# Nanobody substitutions at a DUF3783 domain surface

This site on the DUF3783 domain-containing protein from Oscillibacter posed a problem of mixed chemistry. Leucines and an exposed strand lay among charged side chains, so a nanobody had to cover nonpolar surface while leaving nearby polar groups with partners or access to water. All structures were modelled, and every effect on binding described here is a prediction drawn from them, not a measurement.

Target sequence: MAGKILLFGFEDLPAILAVSAAAEPFGAEAVPVARGDYGRPIAALAGLEGGAGVPYAGGPLGGRMMVLCGLEDRLAALLPVLAQAGAGPDCLKAVLTDHNRGWNALRLFEELSRERRALSGK

Starting nanobody (VHH): QLQLVESGGGLVQAGGSLRLSCTASGSTYLMGWFRQGPGKEREFVAYIIWDSGGTYYADSVKGRFTISRDNAKNTLYLQMNSLKSEDTAVYYCAAYGRHLVDFEVWGKGTRVTVSS

Structure prediction before any mutation:
């Protein structure tokens, strides 16, 4: 499957373009996600299935997040490159898995924030 | 809080074998091995996706090293065969969170010395 990187909370075009350029050699497409789509399942946003979510009219996530889809064999090389392109530790990152594919962006962001605190000892 | 404890390092002659172990205190999406040789930067060795069992290796160790896991013991293994002097390094176990992959937890490392 072609690799995709879903981008949440990226409101600056130069930042999106930097990630897109960094991802292209890895065969990955950067896909910005509009706030109105935050209620849709992550797998639907990745184009892997249909799924109408409830329209989302709430606020922003409170930070940047990305979801790596179909890039499992390239993680060790890809993650440092994304950080150098400006998507470092301030951008929460997840891989699309069978466990989280049905979650929406809000649920995933909350979980990643919780894991960040647990792993950092705070 | 996730903790990683490595074991299995030691002195071995070139051409020999050694098995490293790493026990994790909690759930993780991915665990792997990295190493840092004398005067070198830390480099990737191998990783395994915990749930699927998918394995990935650095080119320098393919065919010689095998990464594996024991789900019941929450333990990661690295079987190192046909060891060479350039494999001499401190080997570190590393893990990501269950869903989060932008933060790494590291063990303290275990030293492997390959003598000629």
């Amino acid at each position: 499957m072609a690799g995709k990187i879903l981008l949440f909370g990226f409101e600056d075009l130069p930042a999106i373009l930097a990630v897109s350029a960094a991802a292209e050699p890895f065969g990955a497409e950067a896909v910005p996600v509009a706030r109105g789509d935050y209620g849709r399942p992550i797998a639907a946003l990745a184009g892997l299935e249909g799924g109408a979510g409830v329209p989302y009219a709430g606020g922003p996530l409170g930070g940047r997040m990305m979801v790596l889809c179909g890039l499992e064999d390239r993680l060790a090389a890809l993650l440092p490159v994304l950080a150098q392109a400006g998507a470092g530790p301030d951008c929460l990152k997840a891989v699309l898995t069978d466990h989280n594919r049905g979650w929406n962006a809000l649920r995933l962001f909350e979980e990643l924030s919780r894991e960040r605190r647990a792993l950092s000892g705070k | 809080q996730l903790q990683l404890v490595e074991s299995g390092g030691g002195l071995v002659q070139a051409g020999g074998s050694l098995r490293l172990s790493c026990t994790a205190s909690g759930s993780t999406y991915l665990m792997g091995w990295f190493r840092q040789g004398p005067g070198k930067e830390r480099e990737f060795v191998a990783y395994i996706i915990w749930d699927s069992g998918g394995t990935y290796y650095a080119d320098s160790v393919k065919g010689r090293f095998t990464i594996s896991r024991d789900n019941a013991k929450n333990t990661l293994y690295l079987q190192m065969n046909s060891l060479k002097s350039e494999d001499t390094a401190v080997y570190y176990c590393a893990a990501y969170g269950r869903h989060l992959v932008d933060f790494e937890v590291w063990g303290k490392g275990t030293r492997v010395t390959v003598s000629s």

Numbering is sequential along each chain and follows no antibody scheme. All substitutions were in the binder, and each step was made on the running best, initially the starting design.

## CDR contacts along the target's strand, loop and helix

Step 1 was Y29K/R98L/F103P. Binder Y29 had rested on target V95 and T97, R98 had hydrogen-bonded to target H99 and E115, and F103 had lain against target L119 and S120. The mutant looked like a large step backward in predicted binding. It could not be placed reliably on the target, and the loss could not be assigned to any one substitution.

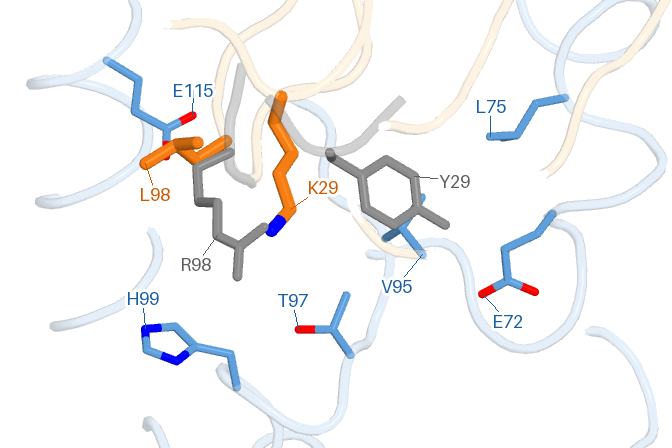
R98L and Y29K, with old side chains in gray, new ones in orange, and target residues including V95, T97, H99 and E115 in blue. Dashes in these pictures mark polar contacts in a single prediction; the description keeps to bonds found in a majority of the models.

Step 2, Y29F, removed only the hydroxyl from the ring lying on target V95 and T97. Predicted affinity stood below that of the running best. No dependable pose emerged, so the hydroxyl appeared to matter for a reason the contacts did not reveal.

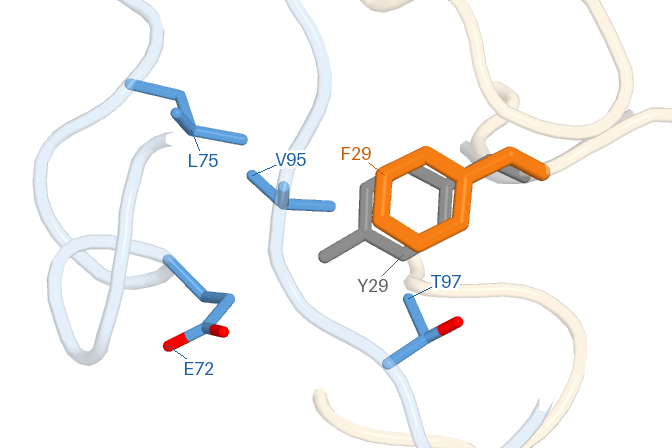
Y29F with target E72, L75, V95 and T97.

Step 3, D51H, replaced a CDR2 aspartate that hydrogen-bonded to target H99. The takeaway was that computed binding deteriorated sharply. The complex was too uncertain to read, but a bulkier, mostly neutral ring may have fitted poorly where the small carboxylate had been.

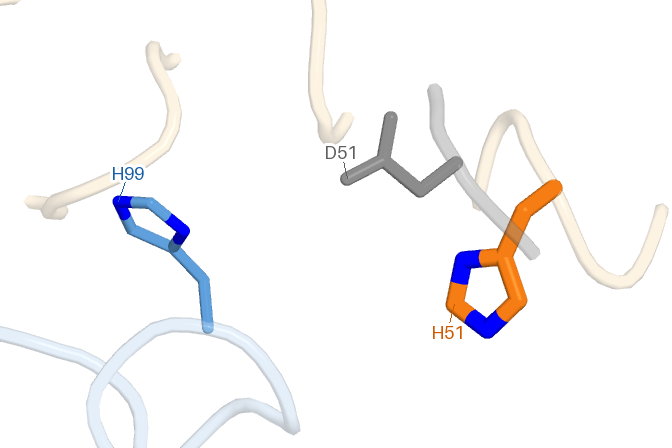
D51H with target H99.

Step 4 was L100Y in CDR3, where the leucine had nestled among target L92, L112, E115 and R116. Benchmarked against the running best, the variant ranked far lower for predicted binding. It gave no trustworthy pose, and a long, rigid ring with a polar tip probably did not suit this space between strand and helix.

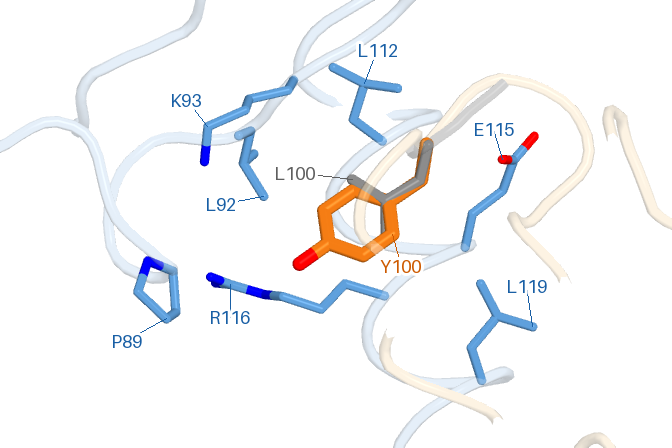
L100Y among target L92, L112, E115 and R116.

Step 5 was H99Y. Binder H99 had hydrogen-bonded to target N100 and touched target W103, E111 and E115. The variant was predicted to bind more tightly and became the running best. Y99 kept the W103 contact and the backbone hydrogen bond to E115, but gave up the N100 bond, while binder V105 left target L119. A larger ring against the tryptophan may have helped, although the contacts did not clearly explain the gain.

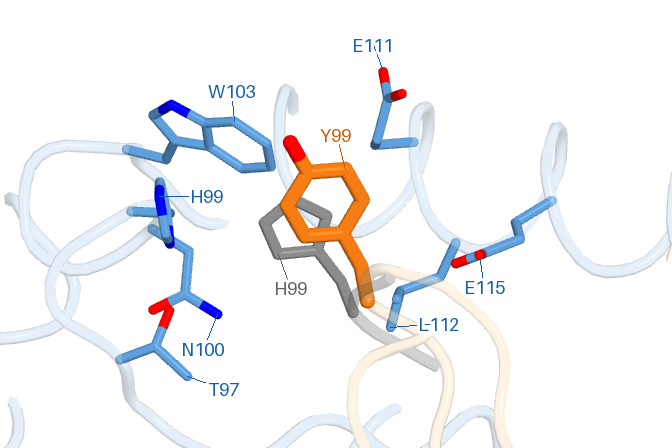
Binder H99Y with target N100, W103, E111 and E115.

Step 6 applied Y29V/Y47F/Y99A to the H99Y design. Y29 had covered target V95 and T97, Y47 had hydrogen-bonded to the target backbone at E72 and L75, and Y99 had leaned on target W103. With the running best as the baseline, the combination greatly lowered expected affinity. No reliable complex was obtained. Two rings and a bonding hydroxyl disappeared together, leaving their separate costs unknown.

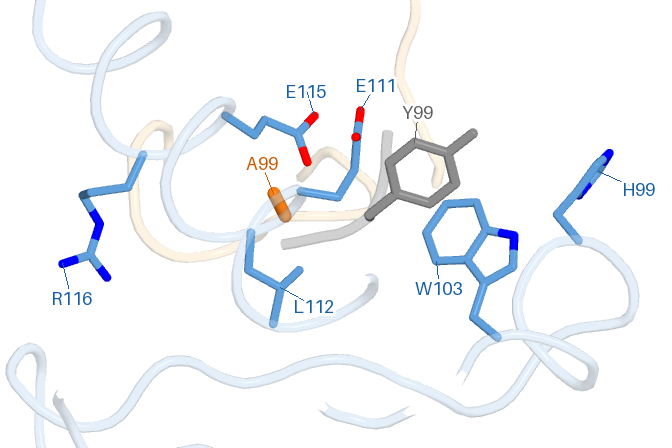
Y99A near target W103, E111 and E115, with the variant laid onto the earlier design's pose.

Step 7, L30I, changed a CDR1 leucine that only grazed target L75. In the prediction, this mutant looked like a major setback. Its placement was uncertain, and so marginal a contact could not explain the result. Branching closer to the backbone may have disturbed the loop carrying binder Y29.

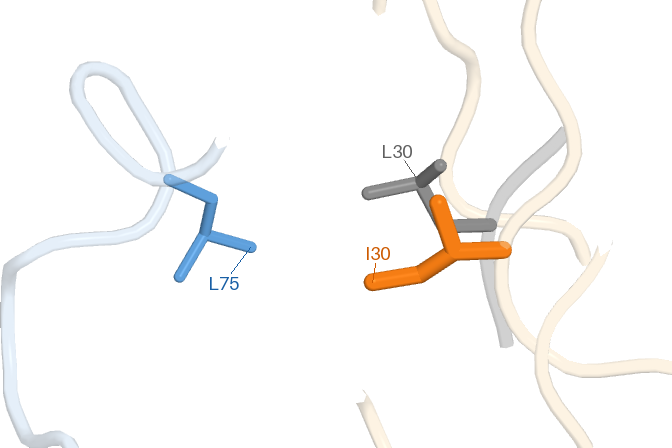
L30I with target L75.

Step 8 was Y56K/R98Y/D102Q. Y56 had lain against target E72 and D73, R98 had made a backbone hydrogen bond to target E115, and D102 had formed salt bridges with target K93 and R116. Modelled affinity stood far below that of the running best, and no pose was convincing. Removing the charge facing two basic residues was a plausible cause, but D102Q was never tested alone.

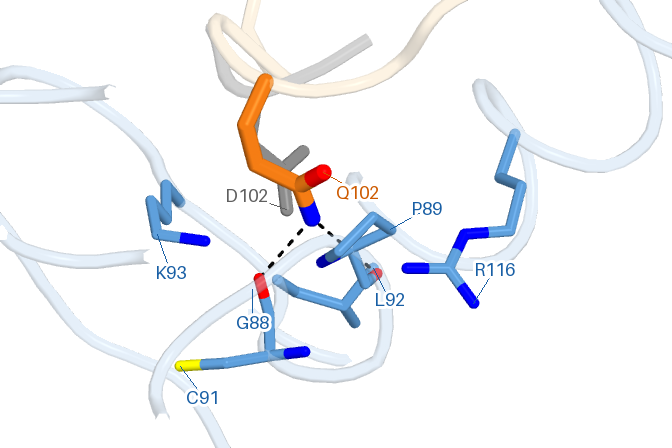
D102Q with target L92, K93 and R116.

Step 9, Y99G, removed the side chain resting on target W103. The computed takeaway was a steep deterioration in binding. New contacts could not be established. Glycine probably both sacrificed packing and loosened the stretch of binder backbone that bonded to target E115.

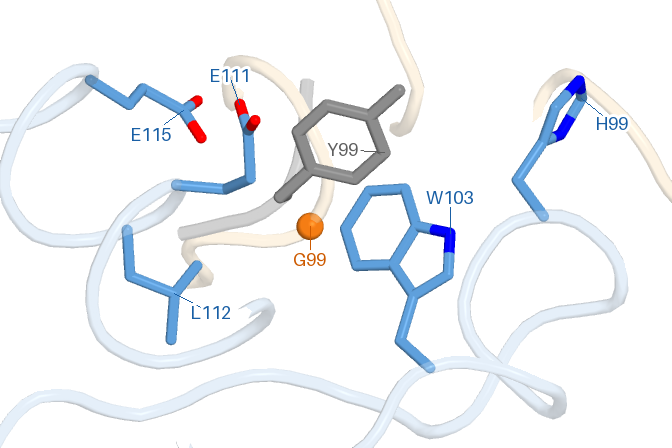
Y99G with target W103, E111 and E115.

## The base and tip of CDR3

Step 10, Y96G, removed a ring at the base of CDR3 that had touched target L79. Against the running best, the variant ranked far higher for predicted binding, and Y96G/H99Y was carried forward. G96 had no persistent target contact, but binder Y47 and V101 now packed against target L75, and binder F103 moved from target L119 to L79. Removing bulk apparently let neighbouring residues settle onto these helix leucines.

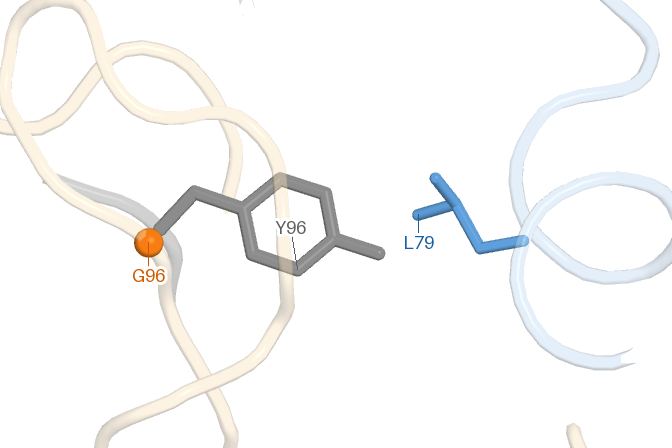
Y96G with target L79.

Step 11, L100D, put a carboxylate where leucine had sat among target L92, L112, E115 and R116. The binder was predicted to be much looser than the running best. D100 kept the backbone bond to E115, and both it and binder D102 gained salt bridges to R116, but the leucine's packing vanished. Charge pairing probably could not repay that loss. Together with L100Y, this suggested a need for both nonpolar character and the appropriate shape.

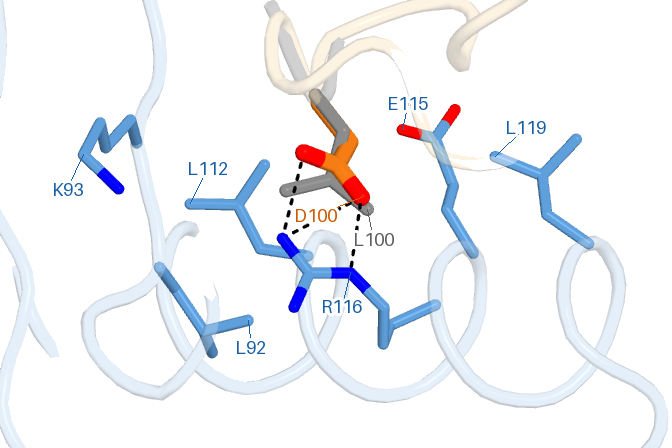
L100D among target L92, L112, E115 and R116.

Step 12, Y99H, restored histidine where tyrosine now touched target W103, E111 and E115. This kept expected affinity at about the baseline, and Y99 stayed. Histidine made the same contacts, although binder V101 left target L75. The advantage of tyrosine in step 5 therefore seemed to depend on the surrounding loop, which now contained G96.

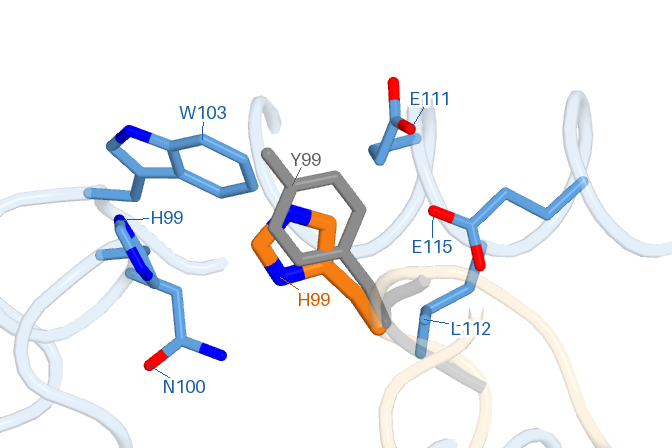
Y99H with target W103, E111 and E115.

## CDR2 and the charged rim

Step 13, I49M, replaced a residue at the start of CDR2 that just brushed target L75. The mutant looked like a step backward for modelled binding. M49 only skimmed target V95, and binder Y99 gained contact with target H99 and N100. However, binder Y29 lost target V95 and T97, and binder Y47 lost a hydrogen bond to the backbone of target R74. The longer side chain may have displaced those two tyrosines.

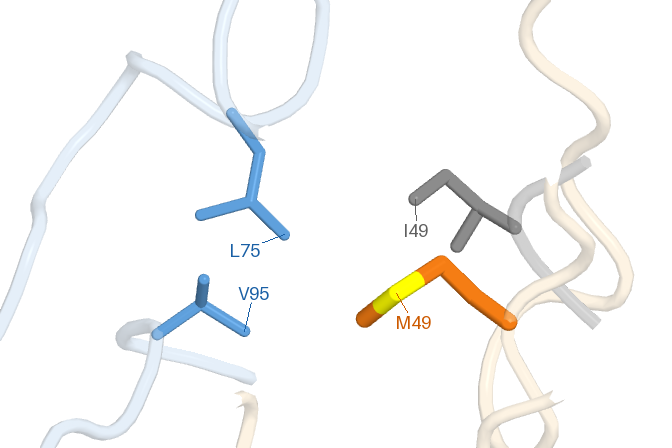
I49M with target L75 and V95.

Step 14, E104D, shortened an acid that both packed against target R116 and formed a salt bridge with it. Predicted affinity stood about level with that of the running best, which was retained. D104 kept the bridge without the packing, while small contacts shifted elsewhere in CDR3. Either length of acid seemed able to reach the flexible arginine.

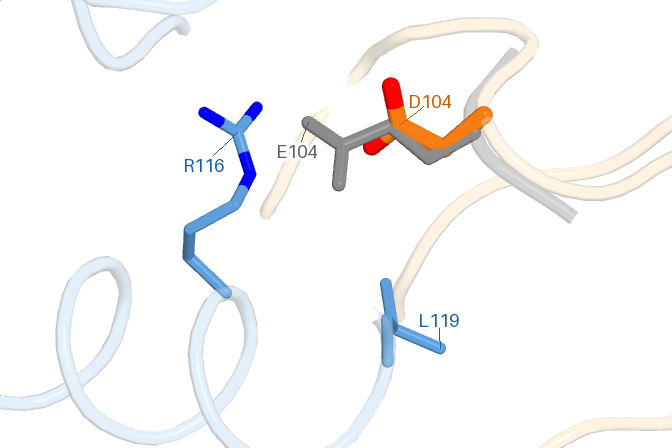
E104D with target R116 and L119.

Step 15 was D51S/G54S/E104D. By then D51 had only a glancing contact with target H99, G54 had no lasting partner, and E104 paired with target R116. The takeaway was that predicted binding held steady, and none of the substitutions was kept. Neither serine engaged the target consistently, while D104 preserved the salt bridge. In this background, position 51 appeared to tolerate a small neutral residue.

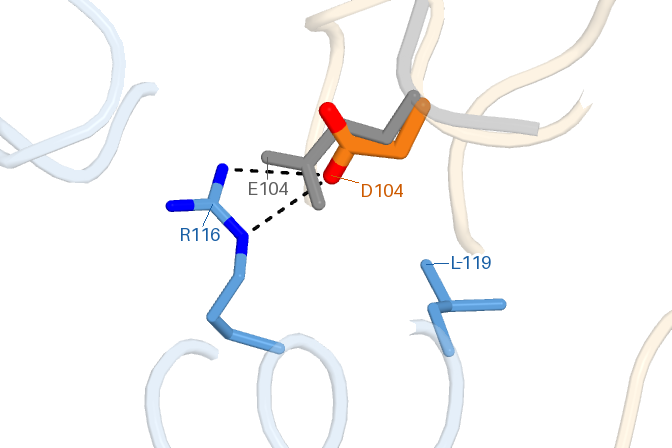
E104D from the triple variant, with target R116 and L119.

Step 16 was S52D/G54R/Y99Q. S52 and G54 had no regular target partners, while Y99 lay against target W103, E111 and E115. Benchmarked against the running best, the variant ranked higher for computed binding, and all three substitutions were carried forward. R54 formed a salt bridge with target E72. Q99 kept the tyrosine's contacts and added a hydrogen bond to target N100, whereas D52 found no stable partner. Either new polar interaction could have helped, but no variant separated them.

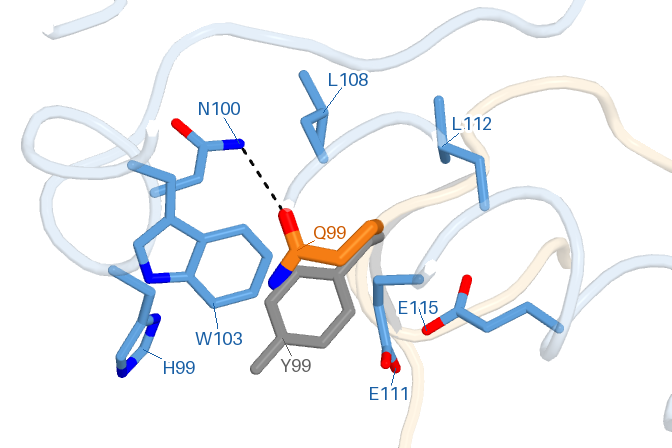
Y99Q with target N100, W103, E111 and E115.

## CDR1 and the flanks of CDR3

Step 17, G96I, placed a branched side chain where glycine had scarcely reached target L119. The result was a binder predicted to be far looser than the running best. I96 made no sustained target contact. Binder V105 lost target L119, although other contacts appeared, including binder V101 with target L79. As with tyrosine here, bulk probably interfered with how CDR3 seated itself.

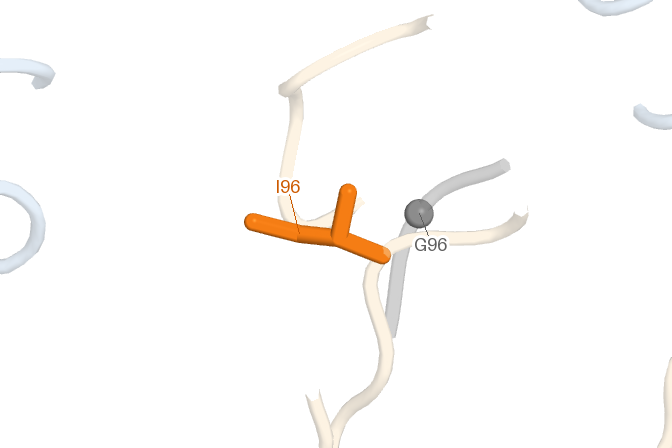
G96I, with no target residue close enough to be drawn.

Step 18, Y29H, exchanged the ring on target V95 and T97 for a smaller, more polar one. Relative to the running best, it lowered modelled affinity greatly. H29 did not hold contact with the target, and binder Y47 lost its bond to the backbone of target R74. A regained salt bridge between binder D102 and target R116 evidently did not compensate. Taken with Y29F, this suggested that the full tyrosine side chain mattered.

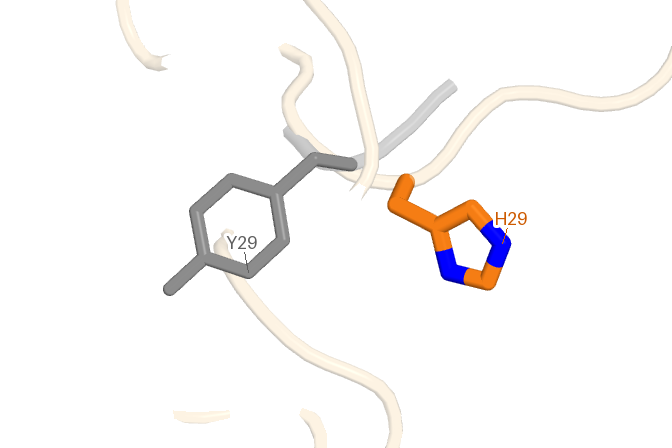
Y29H, with the old binder laid onto the new pose and no target residue close enough to be drawn.

Step 19 was L30R/Q99N/F103R. L30 had lightly touched target L75, Q99 had bonded to target N100 while lying against target W103, E111 and E115, and F103 had covered target L79. The mutant looked like a large step backward in predicted binding. R30 found no steady partner, and N99 hydrogen-bonded to N100 and E115 but packed only on W103. R103 left L79 and bonded to the backbone of target P89, close to the like charge of target R116. Binder Y29 also lost its packing. Repulsion and lost nonpolar contact were both plausible causes, though no substitution could be singled out.

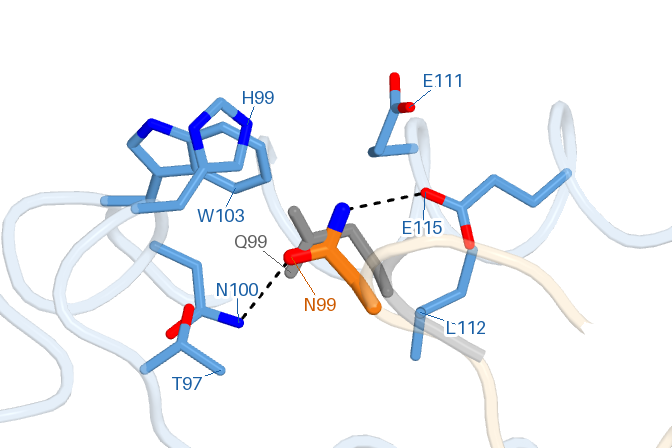
Q99N with target N100, W103, E111 and E115.

## The assembled interface

The overall best was the design from step 16, which differed from the start by S52D/G54R/Y96G/H99Q. It ranked far above the start for predicted binding, and its interface was modelled with confidence.

Final sequence: QLQLVESGGGLVQAGGSLRLSCTASGSTYLMGWFRQGPGKEREFVAYIIWDDGRTYYADSVKGRFTISRDNAKNTLYLQMNSLKSEDTAVYYCAAGGRQLVDFEVWGKGTRVTVSS

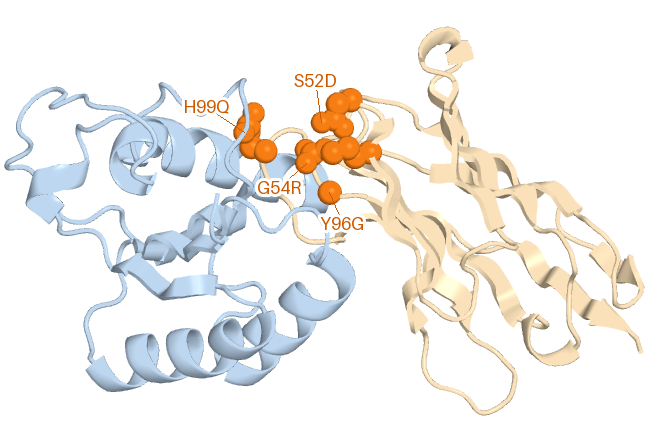
The whole final complex, with the target in pale blue, the binder in pale orange and the side chains that differ from the start as orange spheres.

The predictions favored a CDR3 that spanned the target's strand and adjacent helix. Leucine at binder position 100 filled the space by target L92, L112 and R116, and binder V101 paired backbone to backbone with target K93. The backbone of binder residues 98 to 100 bonded to target E115. Glycine was preferred at position 96, apparently letting binder F103 cover target L79. Position 99 favored a side chain that could lie against target W103, with tyrosine, histidine and glutamine all serving.

Outside CDR3, the models favored tyrosine at position 29 against target V95 and T97, with binder L30 and I49 left unchanged. Binder Y47 held the target backbone at E72, R74 and L75, and binder Y56 lay against target E72 and D73. Complementary charges lined the rim: binder R54 faced target E72, binder D102 faced target K93, and either acid at position 104 faced target R116.

The predictions disfavored bulk at binder position 96, glycine at 99, tyrosine or aspartate at 100, histidine at 51, and even close analogues of tyrosine at 29. Added salt bridges were compatible with better predicted binding at the rim, but did not make up for lost nonpolar packing at the centre.